Nanobody side chains against a carrier protein surface

The site posed a problem of mixed chemistry. Nonpolar side chains on its helices lay beside charged and polar groups, so a binder had to cover greasy surface without burying charges that lacked a partner. The target was a carrier domain-containing protein from Burkholderiaceae, and the binder was a nanobody.

Target sequence: MSLSMNNKGIESKVIEIVARTFDVDQSEITMDTIAADVDGWDSLAHATLVIRLEKNFNTTLDLKKASAAQSLGDIVSLIEASIK

Starting nanobody: QVQLQESGGGLVQAGGSLRLSCAASGHTSSILVMGWFRQAPGKEREFVGAILPRFGITSYADSVKDRFTISRDNAKNTVYLEMNNLKPEDTAVYYCAASDEPPLEGLDEREVDYWGQGTQVTVSS

Here is the predicted structure of the unmutated complex.
Amino acid sequence: MSLSMNNKGIESKVIEIVARTFDVDQSEITMDTIAADVDGWDSLAHATLVIRLEKNFNTTLDLKKASAAQSLGDIVSLIEASIK
Amino acid sequence: QVQLQESGGGLVQAGGSLRLSCAASGHTSSILVMGWFRQAPGKEREFVGAILPRFGITSYADSVKDRFTISRDNAKNTVYLEMNNLKPEDTAVYYCAASDEPPLEGLDEREVDYWGQGTQVTVSS
Repeated sequence: MSLSMNNKGIESKVIEIVARTFDVDQSEITMDTIAADVDGWDSLAHATLVIRLEKNFNTTLDLKKASAAQSLGDIVSLIEASIK
Repeated sequence: QVQLQESGGGLVQAGGSLRLSCAASGHTSSILVMGWFRQAPGKEREFVGAILPRFGITSYADSVKDRFTISRDNAKNTVYLEMNNLKPEDTAVYYCAASDEPPLEGLDEREVDYWGQGTQVTVSS
């Protein structure tokens, strides 16, 4: 079964990138995860994460919306909107 | 294929101020981080500070925190290092650095992709 870039495909890839960026187990990350749940997720690391997501999805995210995102679900929604 | 050119170095009295500039040219769209390192005689090159120009986010070494400020002019592909309350121990060659890789904790020297030639800053007592 081929994996398309639907919502579940985007969620899975975002989780992978977050886990790799912060060196945490993917099983500990959900769409409700916030920066406070993850060690080292400060404003600089958030900017780094945004850049890595943009490169993976070949898109450019709105910086104000990316900065305002509270949860991983918010980030996934932002990516979905940017790649429509 | 990126060139970095520093300017603004010189001799300054202790307690004084100096502003360095670093202009990037060439394939500058790949640059994600710009920053400054310095090397005093007989010492290892050390991190001073960095900026993510797109985000305006800065990071500084503890030794210069609250005295140095990094800013940018994205239209000119230029970053600045404003140095205030300078001390003799700030005497060094200051190098502009740039990277195509985003950092987690500031700019690691081993992650630097492009270096300037350096500009001398001398702080007299």

Residues were numbered sequentially along each chain, not by an antibody scheme, and those not marked as the target's belong to the nanobody. All structures and outcomes came from computed predictions, and none was measured. Each step made replacements in the template, meaning the best design up to that point, and was compared with it.

Step 1 made L32K in CDR1 and I57V in CDR2. L32 had rested on target I51, and I57 on target S43 and L44. Swapped into the template, the pair greatly boosted predicted binding, and this design became the template. Both new residues kept the old contacts, and L104 in CDR3 additionally reached target T21. Lysine's hydrocarbon stem could plausibly stand in for leucine, and the shorter valine may have let the loops settle closer, but neither effect was isolated.

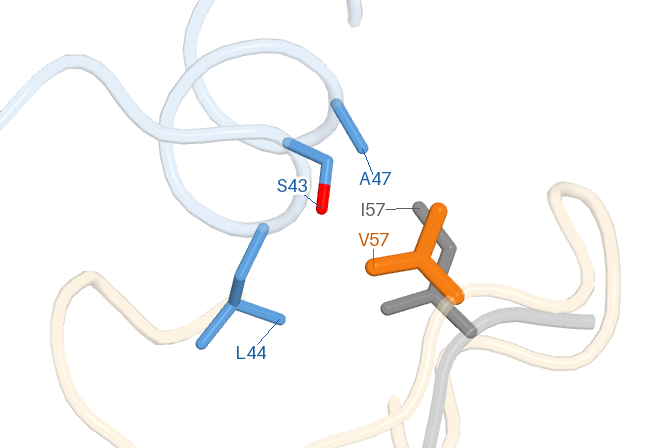
I57V beside target S43, L44 and A47, with the old side chain gray, the new one orange and target residues blue. Throughout, dashed lines are the polar contacts of just the one model drawn; the text counts only contacts that most of the models share.

Step 2 tried L52I in CDR2 and E111D in CDR3. L52 had lain against target L44 and A47, while E111 had no lasting contact. The computed outcome was essentially flat for binding, and the template stayed. I52 touched only target L44, and D111 remained off the interface. Both replacements kept the chemical character of their positions, which probably explained the indifference.

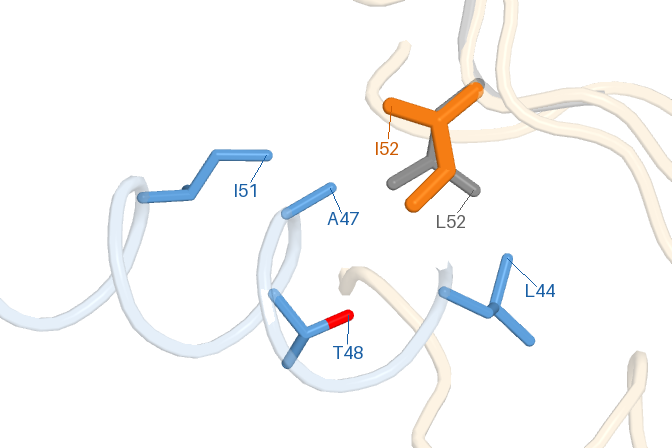
L52I with target L44, A47, T48 and I51.

Step 3 repeated L52I and E111D and added E105K and G106I in CDR3, where both old residues had only grazed target L44. Under these replacements the interface was predicted to become stronger, and all four entered the template. I52 covered target L44 and A47, K105 still brushed target L44, and I106 and D111 made no lasting contact. Elsewhere, D100 and E101 formed salt bridges with target K55, and the D100 backbone hydrogen-bonded to it. Given step 2, the gain probably involved position 105 or 106, perhaps through a shift in the shape of CDR3.

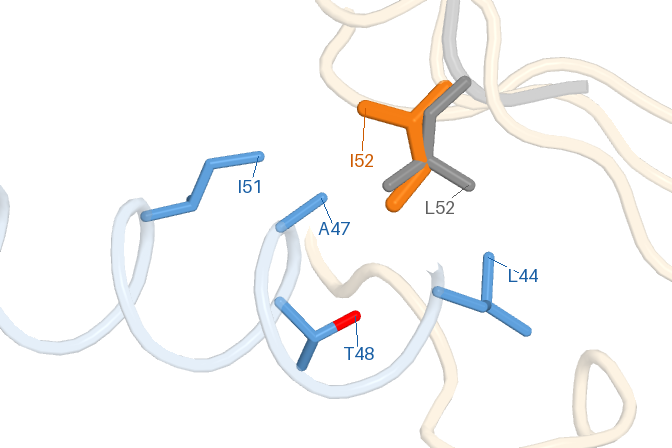
L52I among target L44, A47, T48 and I51.

Step 4 made R54Q and T58N in CDR2. R54 had formed a salt bridge with target E54 and a hydrogen bond to the backbone of target L61, whereas T58 had skimmed target L44. Introduced into the binder, the pair gave a severely compromised predicted affinity and was dropped. Q54 only brushed target I51, E54 and L63, N58 had no lasting contact, and V57 slipped off target S43. Glutamine lacked arginine's charge and reach, the likeliest cause, although T58N may have contributed.

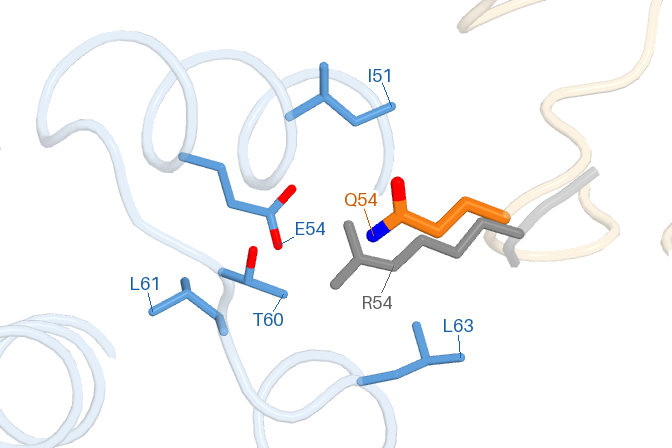
R54Q with target I51, E54, L61 and L63.

Step 5 paired D100R with P102F in CDR3. D100 had bonded to target K55, and P102 had sat on target T48 and I51. The mutant's modelled binding was sharply diminished, and it was discarded. No reliable placement on the target emerged, so new contacts could not be read. Arginine would have set a positive charge near a lysine, and phenylalanine would have traded a compact, rigid ring for a bulky one.

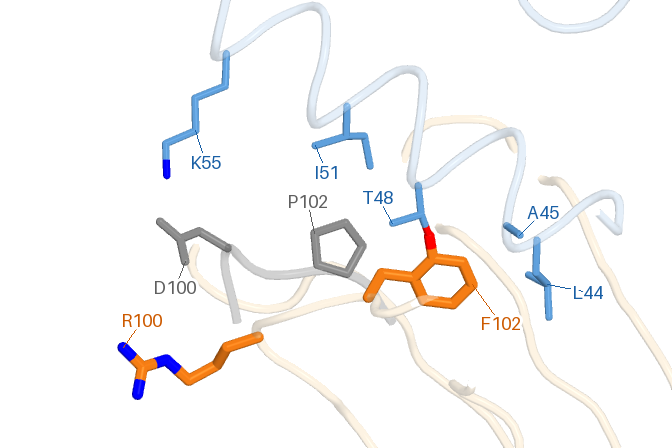
P102F and D100R with target T48, I51 and K55.

Step 6 introduced D100W and P103W. D100 had been a partner of target K55, and the P103 backbone had hydrogen-bonded to target T48. In the model, the two tryptophans badly impaired binding, so the template was retained. W100 found no stable partner, and W103 only skimmed target L44 and T48. The large rings apparently gave up polar bonds without finding a pocket to fill.

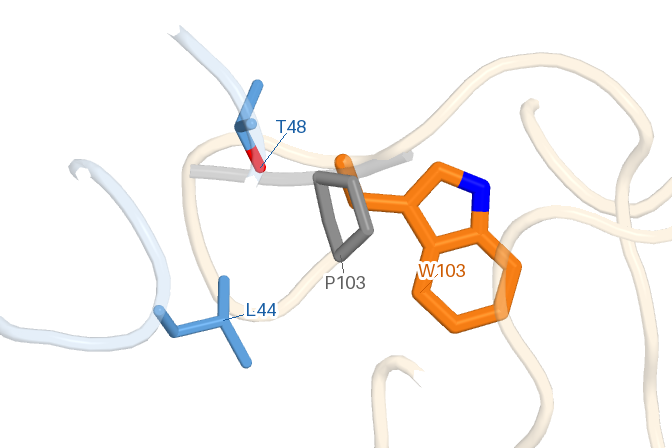
P103W next to target L44 and T48.

Step 7 combined F55S in CDR2 with L104K. F55 had covered target A47, V50, I51 and L63, and L104 had lain on target T21, A45 and T48. The computed outcome was strongly negative for binding, and neither was kept. The complex could not be modelled with confidence. Serine presumably left a hydrophobic patch uncovered, while lysine brought charge to a spot that had held a nonpolar group.

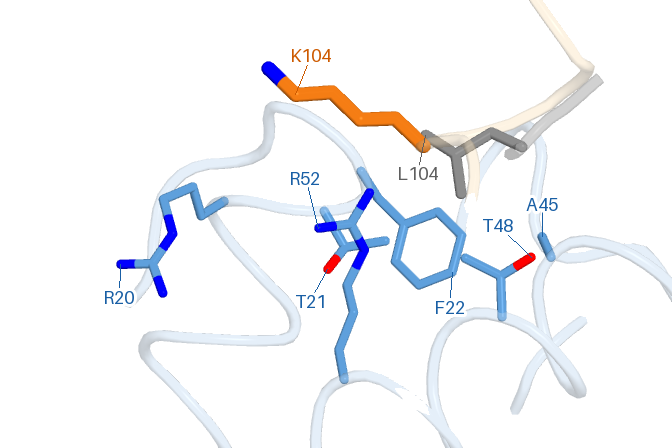
L104K with target T21, F22, A45, T48 and R52.

Step 8 made I52L, V57I, P102V and K105G. I52 had touched target L44 and A47, V57 target S43 and L44, and P102 target T48 and I51, while K105 had grazed target L44. Under this set the interface was expected to become much weaker, and the template stood. The binding geometry was uncertain. Losing a proline and gaining a glycine may have loosened CDR3, but the two reversions in CDR2 could not be excluded.

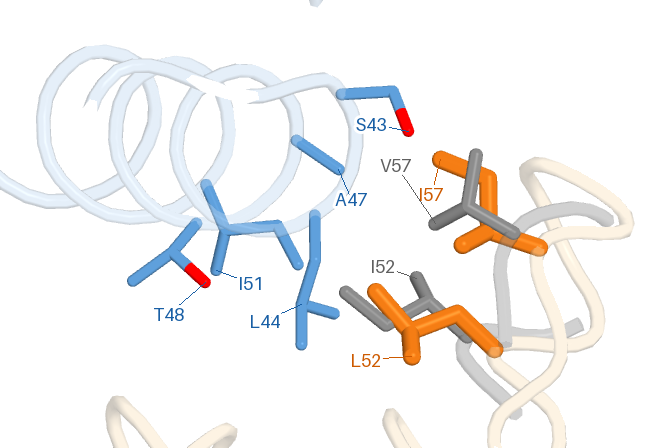
V57I and I52L with target S43, L44 and A47.

Step 9 made I52T, R54V, S59E and L104V. I52 had rested on target L44 and A47, R54 had bonded to target E54 and L61, S59 had brushed target L44, and L104 had met target T21, A45 and T48. Together they gave a heavily compromised predicted affinity and were set aside. No trustworthy complex was obtained. Removing the arginine's bonds and adding polarity near target L44 were plausible causes, but no single replacement could be blamed.

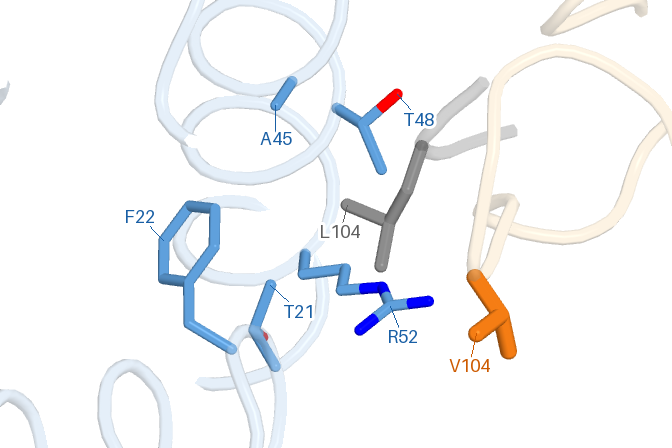
L104V, laid onto the earlier design's pose, with target T21, F22, A45 and T48.

Step 10 tried L104V with I106Y. L104 had contacted target T21, A45 and T48, and I106 had no lasting partner. The mutant's predicted binding was enhanced, and it became the template. V104 sat against target T21 and F22, Y106 stayed clear of the target, and S59 settled onto target L44. The compact valine may have suited the space beside the target's phenylalanine, though an indirect effect of tyrosine was also possible. This suggested that step 9 had suffered from its other replacements.

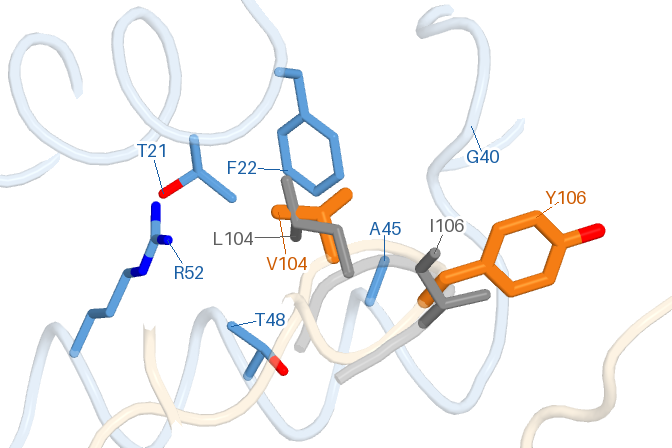
L104V and I106Y with target T21, F22, G40 and A45.

Step 11 made K32Y, V57I, V104R and K105F. K32 had leaned on target I51, V57 on target S43 and L44, and V104 on target T21 and F22, while K105 had grazed target L44. Swapped into the template, they severely impaired modelled binding and were not kept. The nanobody's position was left unresolved. Arginine at 104, like lysine earlier, may have been too long and too charged for that spot, but the other replacements confounded this reading.

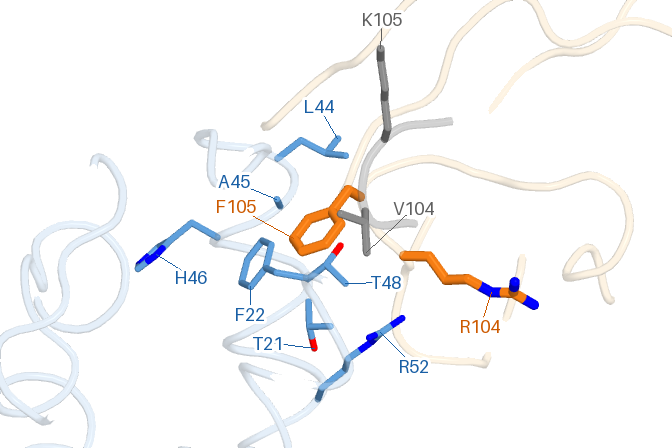
V104R and K105F, laid onto the earlier design's pose, with target T21, F22, L44 and R52.

Step 12 made K32E along with the reversions I52L, V57I and K105E. K32 had touched target I51, and the other three had lain on or near target L44. The computed outcome was strongly negative for binding, leaving the template unchanged. The new residues kept most local contacts, although L52 missed target A47. Elsewhere, R54 lost its bond to target L61, S59 left target L44, and V104 left target T21. Two charge reversals and altered packing may have shifted the whole binder, since local contacts explained little.

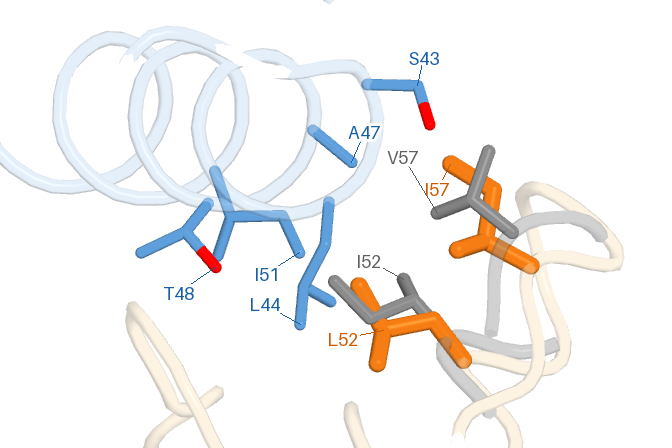
I52L and V57I with target S43, L44 and A47.

Step 13 paired R54L with V104S. R54 had bonded to target E54 and L61, and V104 had rested on target T21 and F22. Under this pair the interface was predicted to become far weaker, and the variant was dropped. It yielded no dependable arrangement of the two chains. Leucine could not supply the arginine's polar bonds, and serine offered little nonpolar surface, so both ends of the interface probably suffered.

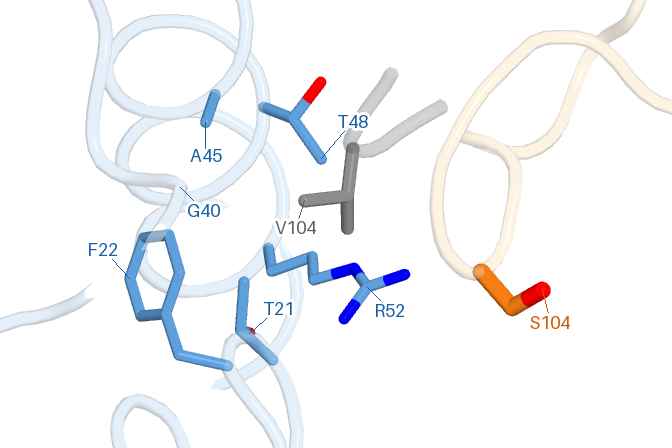
V104S, laid onto the earlier design's pose, with target T21, F22 and A45.

Step 14 made R54Y and F55V. R54 had held target E54 and L61, and F55 had spanned target A47, V50, I51 and L63. Introduced into the binder, they gave a much poorer expected affinity and were discarded. Y54 hydrogen-bonded to target E54 and lay against it and target L63, while V55 reached only target A47 and L63. V57 gained target A47, but K32 left target I51, and D100 and E101 lost bonds to target K55. A neutral hydrogen bond and a smaller hydrophobe seemed inadequate substitutes for the salt bridge and ring.

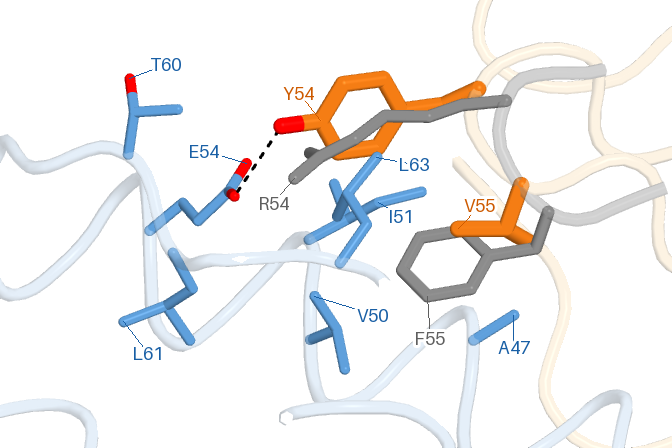
R54Y and F55V with target A47, V50, I51, E54 and L63.

Step 15 tried S59L and V104T. S59 had rested on target L44, and V104 on target T21 and F22. The mutant's computed binding was greatly diminished, and the template stayed. L59 still met target L44, while T104 touched target T48 in place of its former partners. Threonine resembles valine in shape, so its hydroxyl may have been unwelcome beside target F22, although crowding by leucine was also possible.

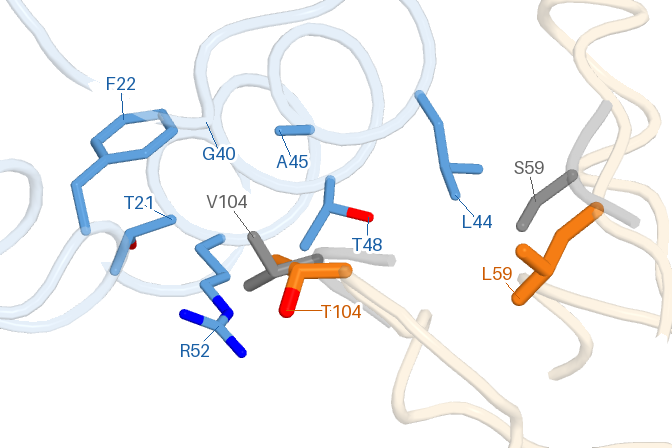
V104T and S59L with target T21, F22, L44 and T48.

Step 16 made I52L, D100E, P102I and V104L. I52 had touched target L44 and A47, the D100 backbone target K55, P102 target T48 and I51, and V104 target T21 and F22. Swapped in together, they greatly impaired predicted binding and were not carried forward. The model gave no credible complex. Leucine had been tolerated at 52 and 104 in earlier templates, which cast suspicion on the lost proline or the longer acid without settling the matter.

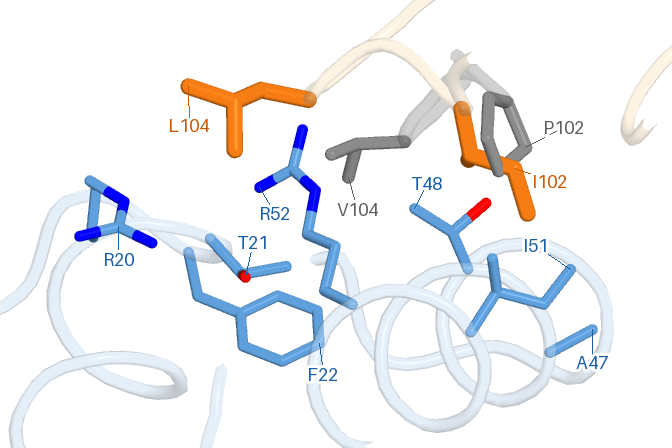
V104L and P102I, laid onto the earlier design's pose, with target T21, F22, T48 and I51.

Step 17 combined F55L and D100S. F55 had covered target A47, V50, I51 and L63, and the D100 backbone had bonded to target K55. The computed outcome was steeply negative for binding, and neither was retained. L55 kept only target A47 and L63, and S100 had no lasting contact. R54 gained contact with target L63, while V104 lost target F22. Leucine, like valine, seemed too small to span the patch, and losing the aspartate may have added to the cost.

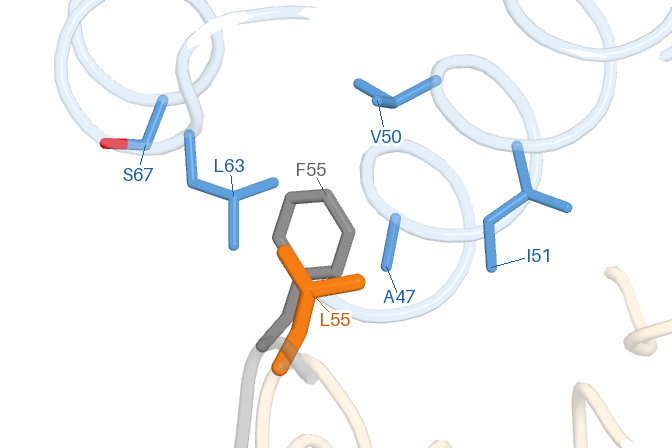
F55L with target A47, V50, I51 and L63.

Step 18 made F55Y and K105Y. F55 had occupied the same hydrophobic patch, and K105 had skimmed target L44. Under this pair the interface was predicted to become much weaker, so the template stood. Y55 kept all the phenylalanine's partners, Y105 brushed target F22, D39, G40 and L44, and the D100 backbone lost its bond to target K55. The contacts did not fully explain so large a loss. A poorly accommodated hydroxyl at 55 or a disturbed CDR3 could have been responsible.

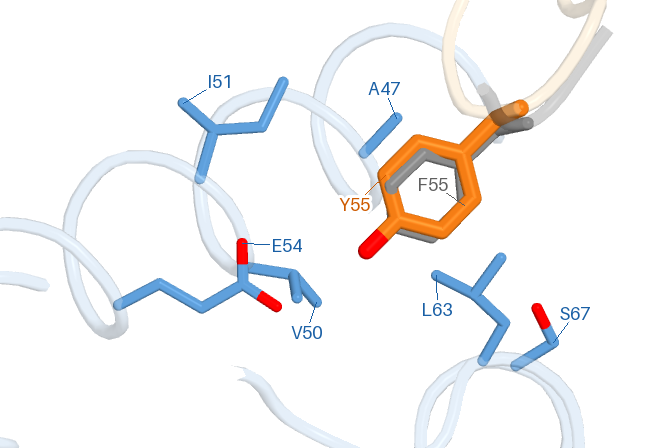
F55Y with target A47, V50, I51, L63 and S67.

The best design overall was that of step 10, carrying L32K, L52I, I57V, L104V, E105K, G106Y and E111D relative to the start. Its interface was modelled confidently, and its predicted binding was far better than the starting nanobody's.

Final nanobody: QVQLQESGGGLVQAGGSLRLSCAASGHTSSIKVMGWFRQAPGKEREFVGAIIPRFGVTSYADSVKDRFTISRDNAKNTVYLEMNNLKPEDTAVYYCAASDEPPVKYLDERDVDYWGQGTQVTVSS

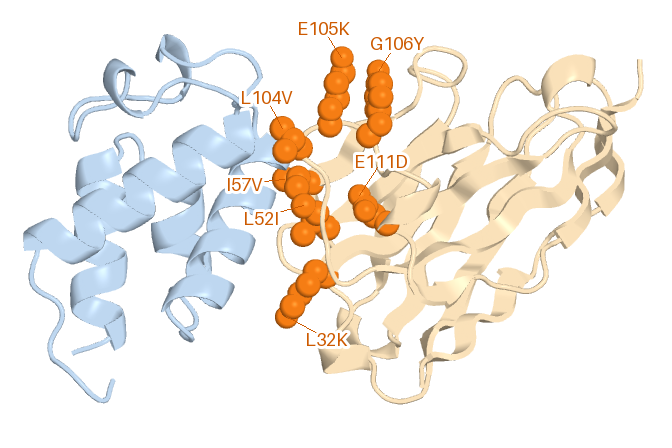
The whole final complex, with the target pale blue, the binder pale orange and side chains differing from the start as orange spheres.

The predictions favored a hydrophobic center flanked by matched charges. F55 covered target A47, V50, I51 and L63, while I52 and V57 lay around target L44 with a small serine at 59, and K32 rested on target I51. On the polar side, the long, positive R54 reached target E54 and the backbone of target L61, and the acidic D100 and E101 faced target K55. In CDR3, the rigid P102 and P103 met target T48, and the small, nonpolar V104 lay against target T21 and F22. K105 and Y106 accompanied gains despite little direct contact, possibly by shaping the loop.

The predictions disfavored designs that removed the arginine at 54, shrank or hydroxylated the ring at 55, replaced D100 or either proline, or put a polar or charged group at 104. Because replacements always came in groups, these were patterns rather than isolated effects, but they pointed to compact nonpolar packing with the charge pairs left intact.